# Minibinder variants against a cyanobacterial glyoxalase-family protein

The binder covered a largely β-sheet surface, with adjoining loops and a short helix, on a glyoxalase/fosfomycin resistance/dioxygenase domain-containing protein from Cyanophyceae.

Target sequence: MANFSEIFVAIAADPWQEVVDFYRGLLNDEPASYSQDRYAEFLIQGLKLGIFKPSPQHQSEFTGTSGALSFCLEVDDLEEAIATVQALGGTIDSEISIASHGRECYAYDPAQNRLILHQSNAIQVNP

Starting binder, 79 residues: SRRLTRAEQRRFERRARRLLRGQARLFKRRHAGTDESMYVDVAARMPDGVAFRMAIEITGDGRQRVVRDPEEFPFLDAN

Predicted structure:
């Protein structure tokens, strides 16, 4: 029996508190696990996201690689999500893209991890 | 540093693919037929607390492949 106790998506964050506060606000949720200035985890639409502060001896391994992580987040109101990202210290780096399945926009958290914010068409019933 | 056995690595990959299935579906909806990829770091914690990390590419057709093999991951306590 392979005995991983858990499997999750992880990001290194420096500055750690700003990134944790960003996700707290964006998700309107408290972390499921929290250790001040070391580690926090959130449940995001069925995914566990672990946000850790890299140790000083490993910080260089994570510097400059923040753009390597992307998340797709479904949102109810794309314009509201964009405003929230900006209010929380994130950035928006593209115009809203419109497609048959919905609308989306690229955003970045304070550590420059990419978020793909997607608003699905509410009900798309084709008989 | 500790290395996973081949059996442990295959199990990690299998569970990571299950974890990312929803993300792969969402990405495919926008990016089918393109050369775009997204990259996700996935971590696994062993019962003894040691964690491993690998990197997975999700391609525009929704396929997932390991692009950085598992290595021990500096982990801070969640407890």
């Amino acid at each position: 029996m392979a005995n991983f106790s858990e499997i999750f998506v992880a990001i290194a964050a420096d500055p750690w508190q700003e990134v944790v506060d960003f996700y707290r606000g964006l998700l309107n949720d408290e972390p499921a696990s929290y250790s001040q200035d070391r580690y926090a985890e959130f449940l995001i639409q069925g995914l566990k996201l672990g946000i850790f502060k890299p140790s000083p001896q490993h910080q260089s391994e994570f510097t400059g690689t923040s753009g390597a992580l992307s998340f797709c987040l479904e949102v109810d109101d794309l314009e509201e999500a964009i405003a929230t990202v900006q209010a929380l210290g994130g950035t928006i780096d593209s115009e809203i893209s419109i497609a048959s399945h919905g609308r989306e926009c690229y955003a970045y958290d304070p550590a420059q991890n990419r978020l793909i914010l997607h608003q699905s068409n509410a009900i798309q019933v084709n008989p | 540093s500790r290395r996973l056995t081949r059996a442990e690595q295959r199990r990690f990959e299998r569970r990571a693919r299950r974890l990312l299935r929803g993300q792969a579906r969402l990405f495919k909806r926008r990016h089918a037929g393109t050369d775009e990829s997204m990259y996700v770091d996935v971590a696994a914690r062993m019962p003894d607390g040691v964690a491993f990390r690998m990197a997975i590419e999700i391609t525009g057709d929704g396929r997932q492949r390991v692009v950085r093999d598992p290595e021990e991951f500096p982990f801070l306590d969640a407890n």

The binder's helix lay across hydrophobic target residues including F4, I7, L47 and C72, while its first strand paired with the target backbone at S5, E6, F8, A10 and S70. Nothing was measured in the lab; structures and outcomes alike were computed. Each round modified the current lead, initially the starting binder.

## Round 1: Q23L and P47Q

Helix residue Q23 rested against target L47 and C72, hydrogen-bonding to the latter's backbone, while loop residue P47 touched target N3. With Q23L and P47Q, the binder ranked far below the current lead in predicted binding, and both swaps were dropped. No reliable pose emerged. Leucine's side chain cannot hydrogen-bond, but the two swaps' effects were not separated.

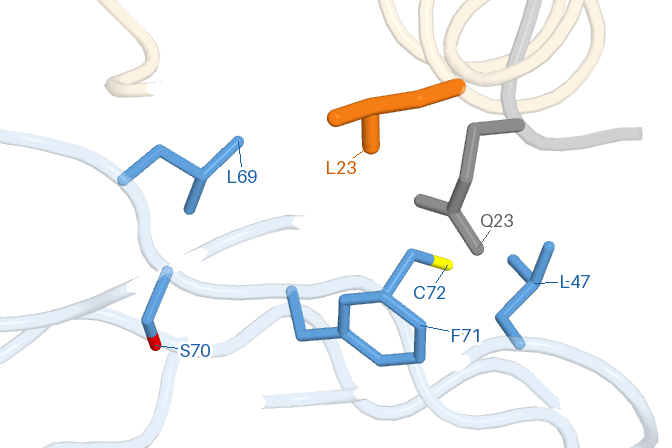
Q23L near target L47, F71 and C72, with the old side chain gray, the new one orange and target residues blue. Here and below, any dashes link polar atoms that lie close in one sampled model; only those that persist from model to model count as bonds in the text.

## Round 2: Q23S

Q23S alone shortened the side chain that reached the backbone of target C72. Introduced into this binder, it was a large predicted setback and was discarded. The binder could not be placed with confidence. Serine, though polar, probably lacked glutamine's reach.

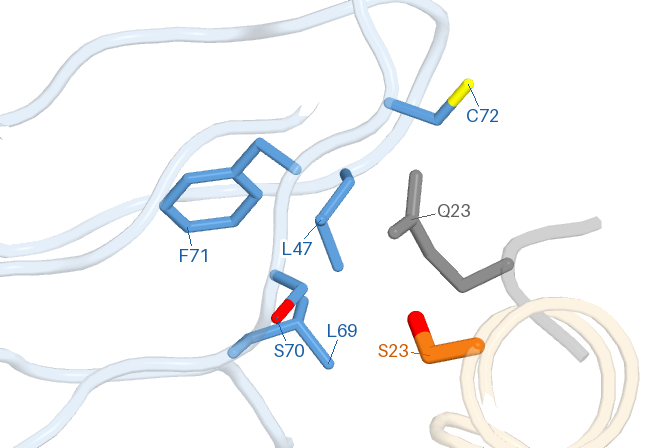
Q23S near target L47, F71 and C72.

## Round 3: L19Q and L76F

Helix residue L19 sat against target I7, F8 and L47; loop residue L76 grazed target Y39. Modelled together, L19Q and L76F appeared to leave binding unaffected, and neither was kept. Q19 only brushed the target, whereas F76 settled against target F8 and Y39. Hydrophobic packing gained at one site may have offset a loss at the other.

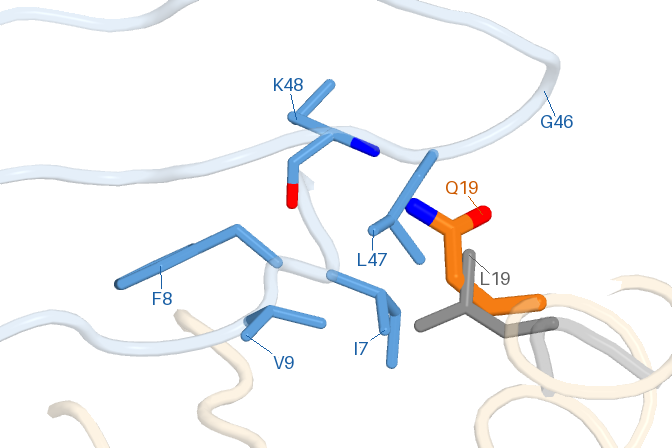
L19Q near target I7, F8 and L47.

## Round 4: E8R and R30M

On the helix, E8 skimmed target F4, while R30 touched target H101 and formed a salt bridge with target E104. E8R and R30M left a stronger predicted binder, which became the current lead.

R8 stayed peripheral. M30 nestled among target S97, A99, G102, R103, E104 and H118, and binder M38 gained contact with target C72. Broad packing by a flexible, nonpolar side chain plausibly outweighed the lost salt bridge, though this round alone could not assign credit.

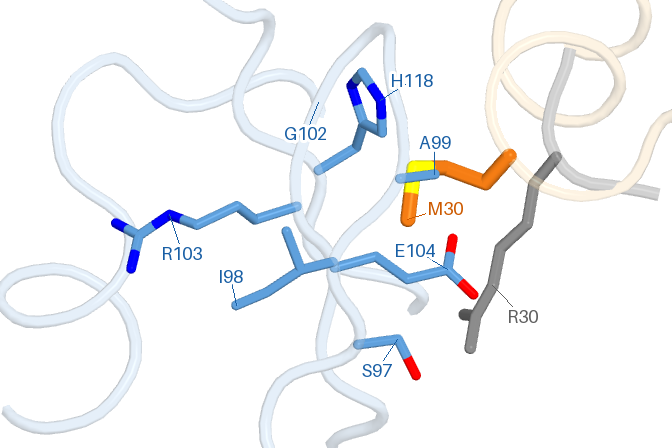
R30M near target A99, E104 and H118.

## Round 5: Q23Y

Q23Y put an aromatic ring where glutamine touched target L47, F71 and C72. The predicted interface was far worse than the current lead's, and the swap was dropped. Tyrosine kept those neighbours but lost the hydrogen bond to target C72. Despite new contacts from binder H31 and V40, binder Y39 also lost its backbone pairing with target S70, suggesting that the ring disturbed the strand's fit.

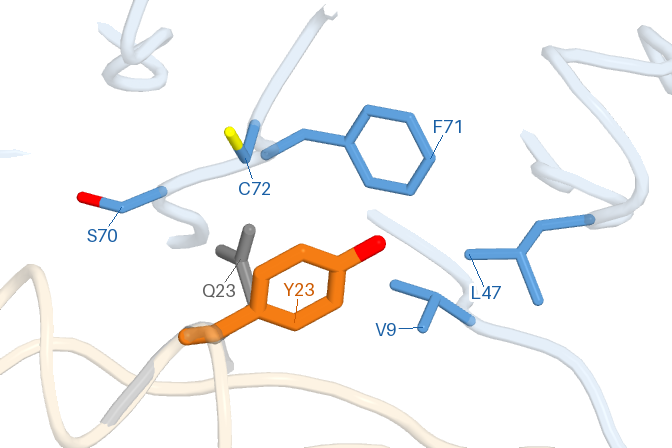
Q23Y near target L47, F71 and C72, with the old binder laid onto the new pose.

## Round 6: E36G

E36, in the loop before the first strand, only grazed target Y106. With E36G, predicted binding ranked far below the current lead, so glutamate stayed. There was no dependable pose. That faint contact did not explain the loss; glycine may have made the loop too flexible.

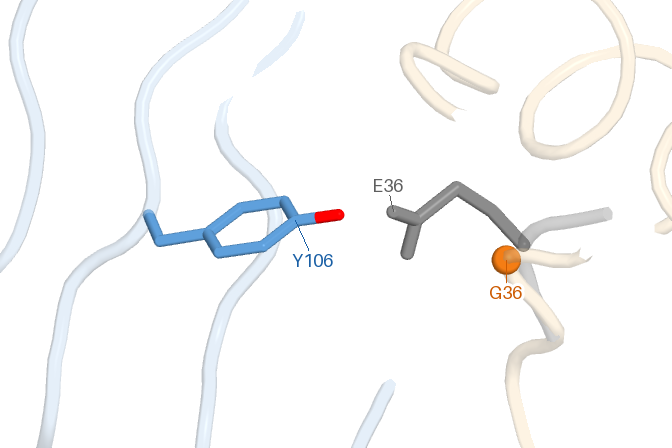
E36G near target Y106, with the variant laid onto the earlier design's pose.

## Round 7: Q23R

Q23R replaced the neutral amide bonded to target C72 with a longer, charged group. The swap was a large setback for predicted binding and was rejected. The binder's placement was uncertain. Arginine probably fitted poorly among the nonpolar side chains of this target patch.

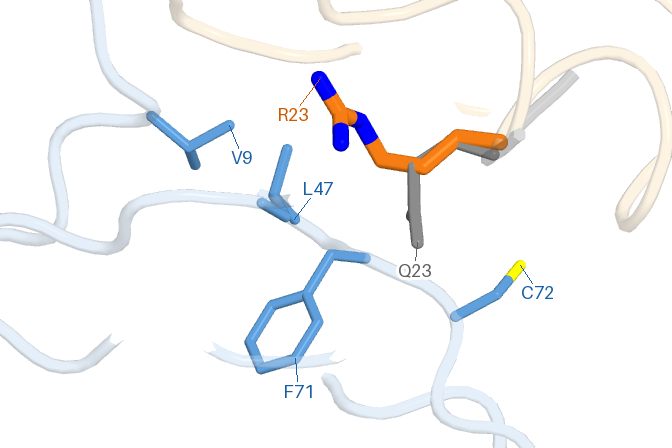
Q23R near target L47, F71 and C72, with the variant laid onto the earlier design's pose.

## Round 8: A55K

A55, on the binder's second strand, had no consistent target contact. As modelled, A55K appeared to enhance binding, and it joined the current lead. Lysine hydrogen-bonded to the backbone of target G67, presumably spanning a gap that alanine could not. The gain came despite some lost packing, including that of Q23 against target L47.

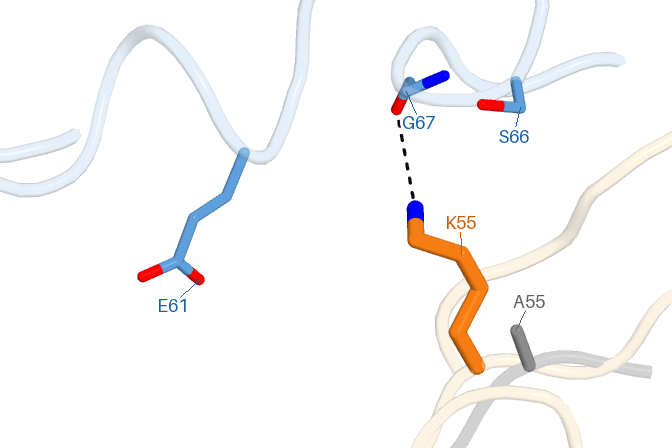
A55K near target E61, S66 and G67.

## Round 9: R11E and Q23N

Helix residue R11 brushed the target's N-terminus, and Q23 contacted target F71 and C72. R11E and Q23N left a weaker predicted binder, and neither was kept. E11 leaned on target F4. N23 retained the hydrogen bond to target C72 but lost target F71, while binder R45 lost target F8 and Y39. The shorter amide may have shifted the fit in ways that new contacts elsewhere could not offset, but either swap could have contributed.

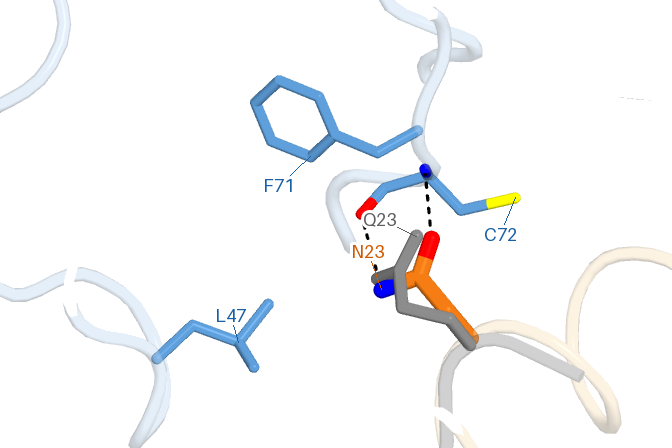
Q23N near target L47, F71 and C72.

## Round 10: R15I and L26A

Helix residues R15 and L26 lay against target I7 and C72, respectively. Carrying R15I and L26A, the binder roughly matched the current lead in predicted binding and did not replace it. Both new side chains kept those partners, suggesting that modest nonpolar contact sufficed. Binder L19 lost target I7 and F8, while binder F75 picked up the latter.

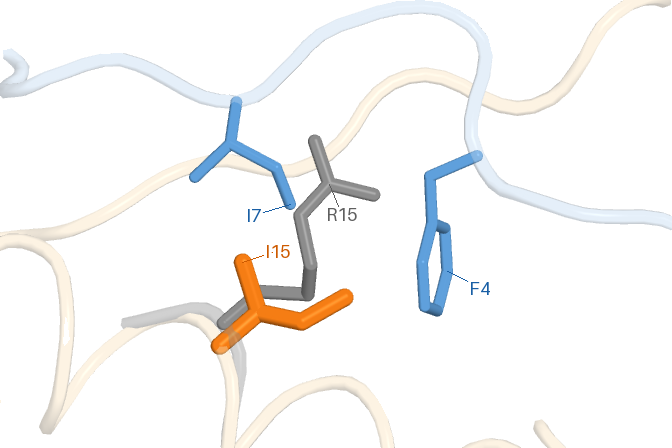
R15I near target F4 and I7.

## Round 11: N79D

N79D added a negative charge at the binder's last residue, which grazed target R38. The computed interface was about equal to the current lead's, so asparagine stayed. D79 found no lasting partner, perhaps because the chain end was too mobile to hold a salt bridge.

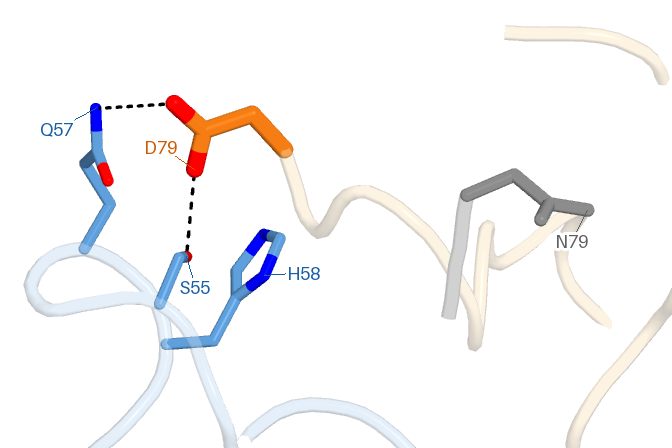
N79D with target S55, Q57 and H58, the old binder laid onto the new pose.

## Round 12: R8I and P47E

R8 lightly touched target F4, and P47 skimmed target A2, N3 and S5. With R8I and P47E, predicted binding ranked alongside the current lead, and both were set aside. I8 rested on target A2 and F4, while E47 paired backbones with target N3. Extra contact with this possibly flexible terminus seemed to add little.

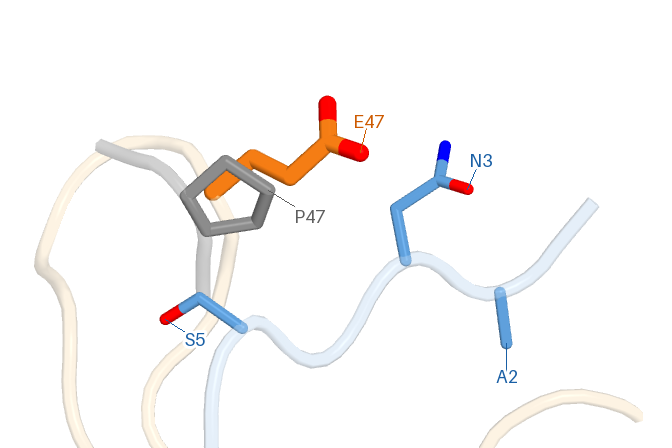
P47E near target A2, N3 and S5.

## Round 13: R11E

R11E alone reversed a charge that brushed target M1 through F4. It was a neutral change for predicted binding and was not retained. E11 again lay against target F4. This result pointed to Q23N as the likely cause of the loss in round 9.

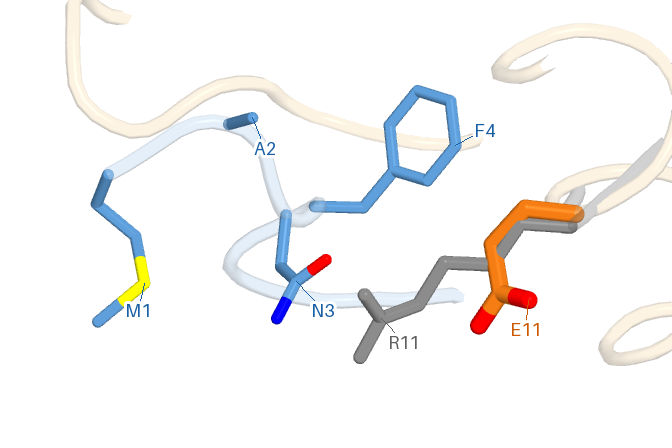
R11E near target M1, A2, N3 and F4.

## Round 14: F75E

F75, in the binder's C-terminal loop, rested on target F52. In the model, F75E appeared to enhance binding, and it entered the current lead. Glutamate kept that contact and added hydrogen bonds to target H58 and to the side chain and backbone of target S55. Binder L76 also gained target A10. A carboxylate probably suited this polar rim because it could accept hydrogen bonds unavailable to a phenyl ring.

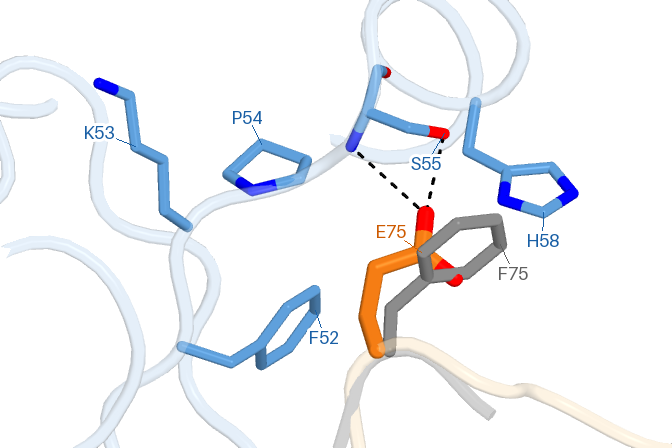
F75E near target F52, S55 and H58.

## Round 15: R11E

In the current lead, R11 now hydrogen-bonded to target N3. R11E left a binder predicted to be about equally good, so arginine stayed. Glutamate traded that bond for packing against target F4, suggesting that neither contact was decisive.

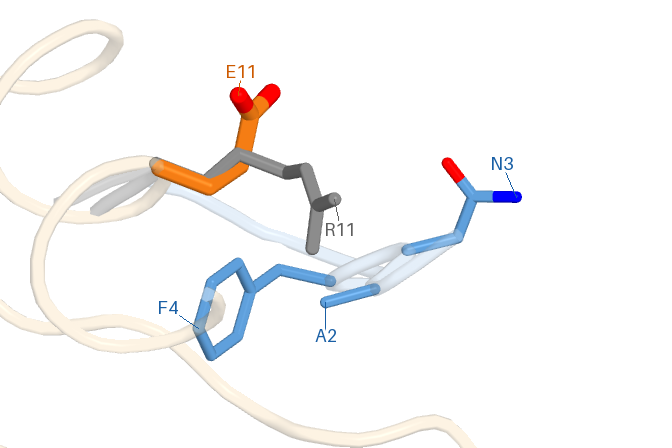
R11E near target A2, N3 and F4.

## Round 16: R8E

R8E restored the starting residue where arginine grazed target F4. This variant roughly matched the current lead in predicted binding and was not adopted. E8 touched target A2, whose backbone gained a hydrogen bond from binder R11. The reversal implied that R30M drove the gain in round 4, although the background had since changed.

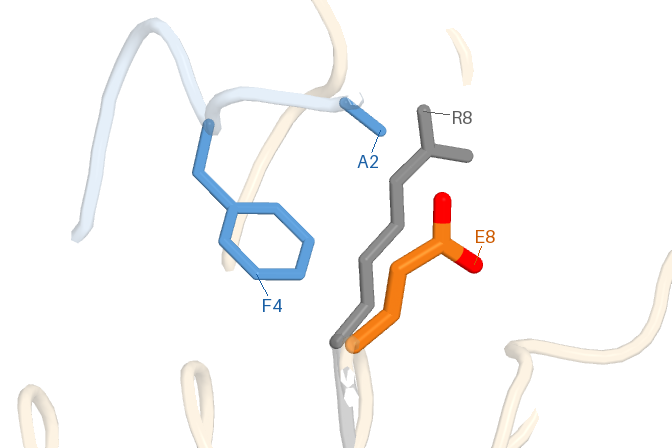
R8E near target A2 and F4.

## Round 17: S37R

S37, on the first strand, hydrogen-bonded through its backbone to target R114. The predicted interface for S37R was about equal to the current lead's, and serine stayed. The bond persisted, probably because it needed no particular side chain. Binder E36 gained a hydrogen bond to target Y106, while M30 lost target A99.

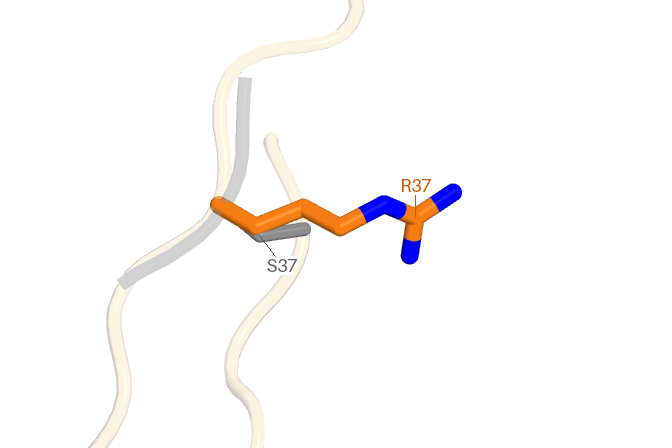
S37R, with no target residue close enough to be drawn.

## E8R, R30M, A55K and F75E together

The best design was the lead from round 14, whose predicted binding ranked far above the start, with a confidently modelled interface.

Final sequence: SRRLTRARQRRFERRARRLLRGQARLFKRMHAGTDESMYVDVAARMPDGVAFRMKIEITGDGRQRVVRDPEEFPELDAN

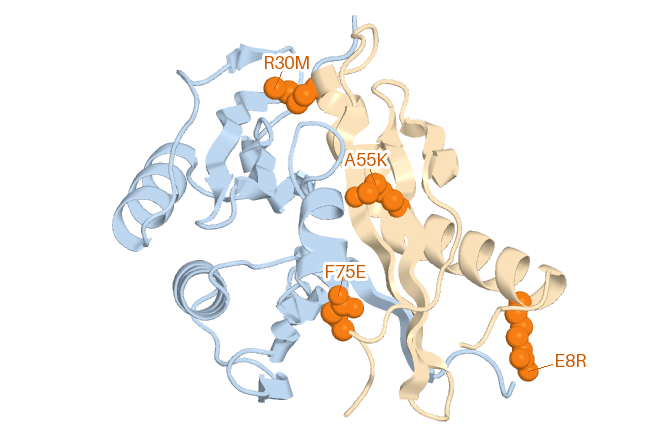
The final complex, with the target pale blue, the binder pale orange and side chains that differ from the start as orange spheres.

The predictions favored a binder whose first strand paired with the target backbone and whose helix covered hydrophobic patches with F12, L19 and F27. Position 23 called for glutamine, apparently for its combination of reach, fit and hydrogen bonding to target C72. Also favored were a flexible nonpolar methionine at 30, a lysine at 55 reaching target G67, and a glutamate at 75 bonding to target S55 and H58.

The swaps tried at binder positions 8, 11, 37 and 79 made little predicted difference. The models argued against shorter, aromatic or positively charged replacements for Q23, and against glycine at 36, even though that position scarcely met the target.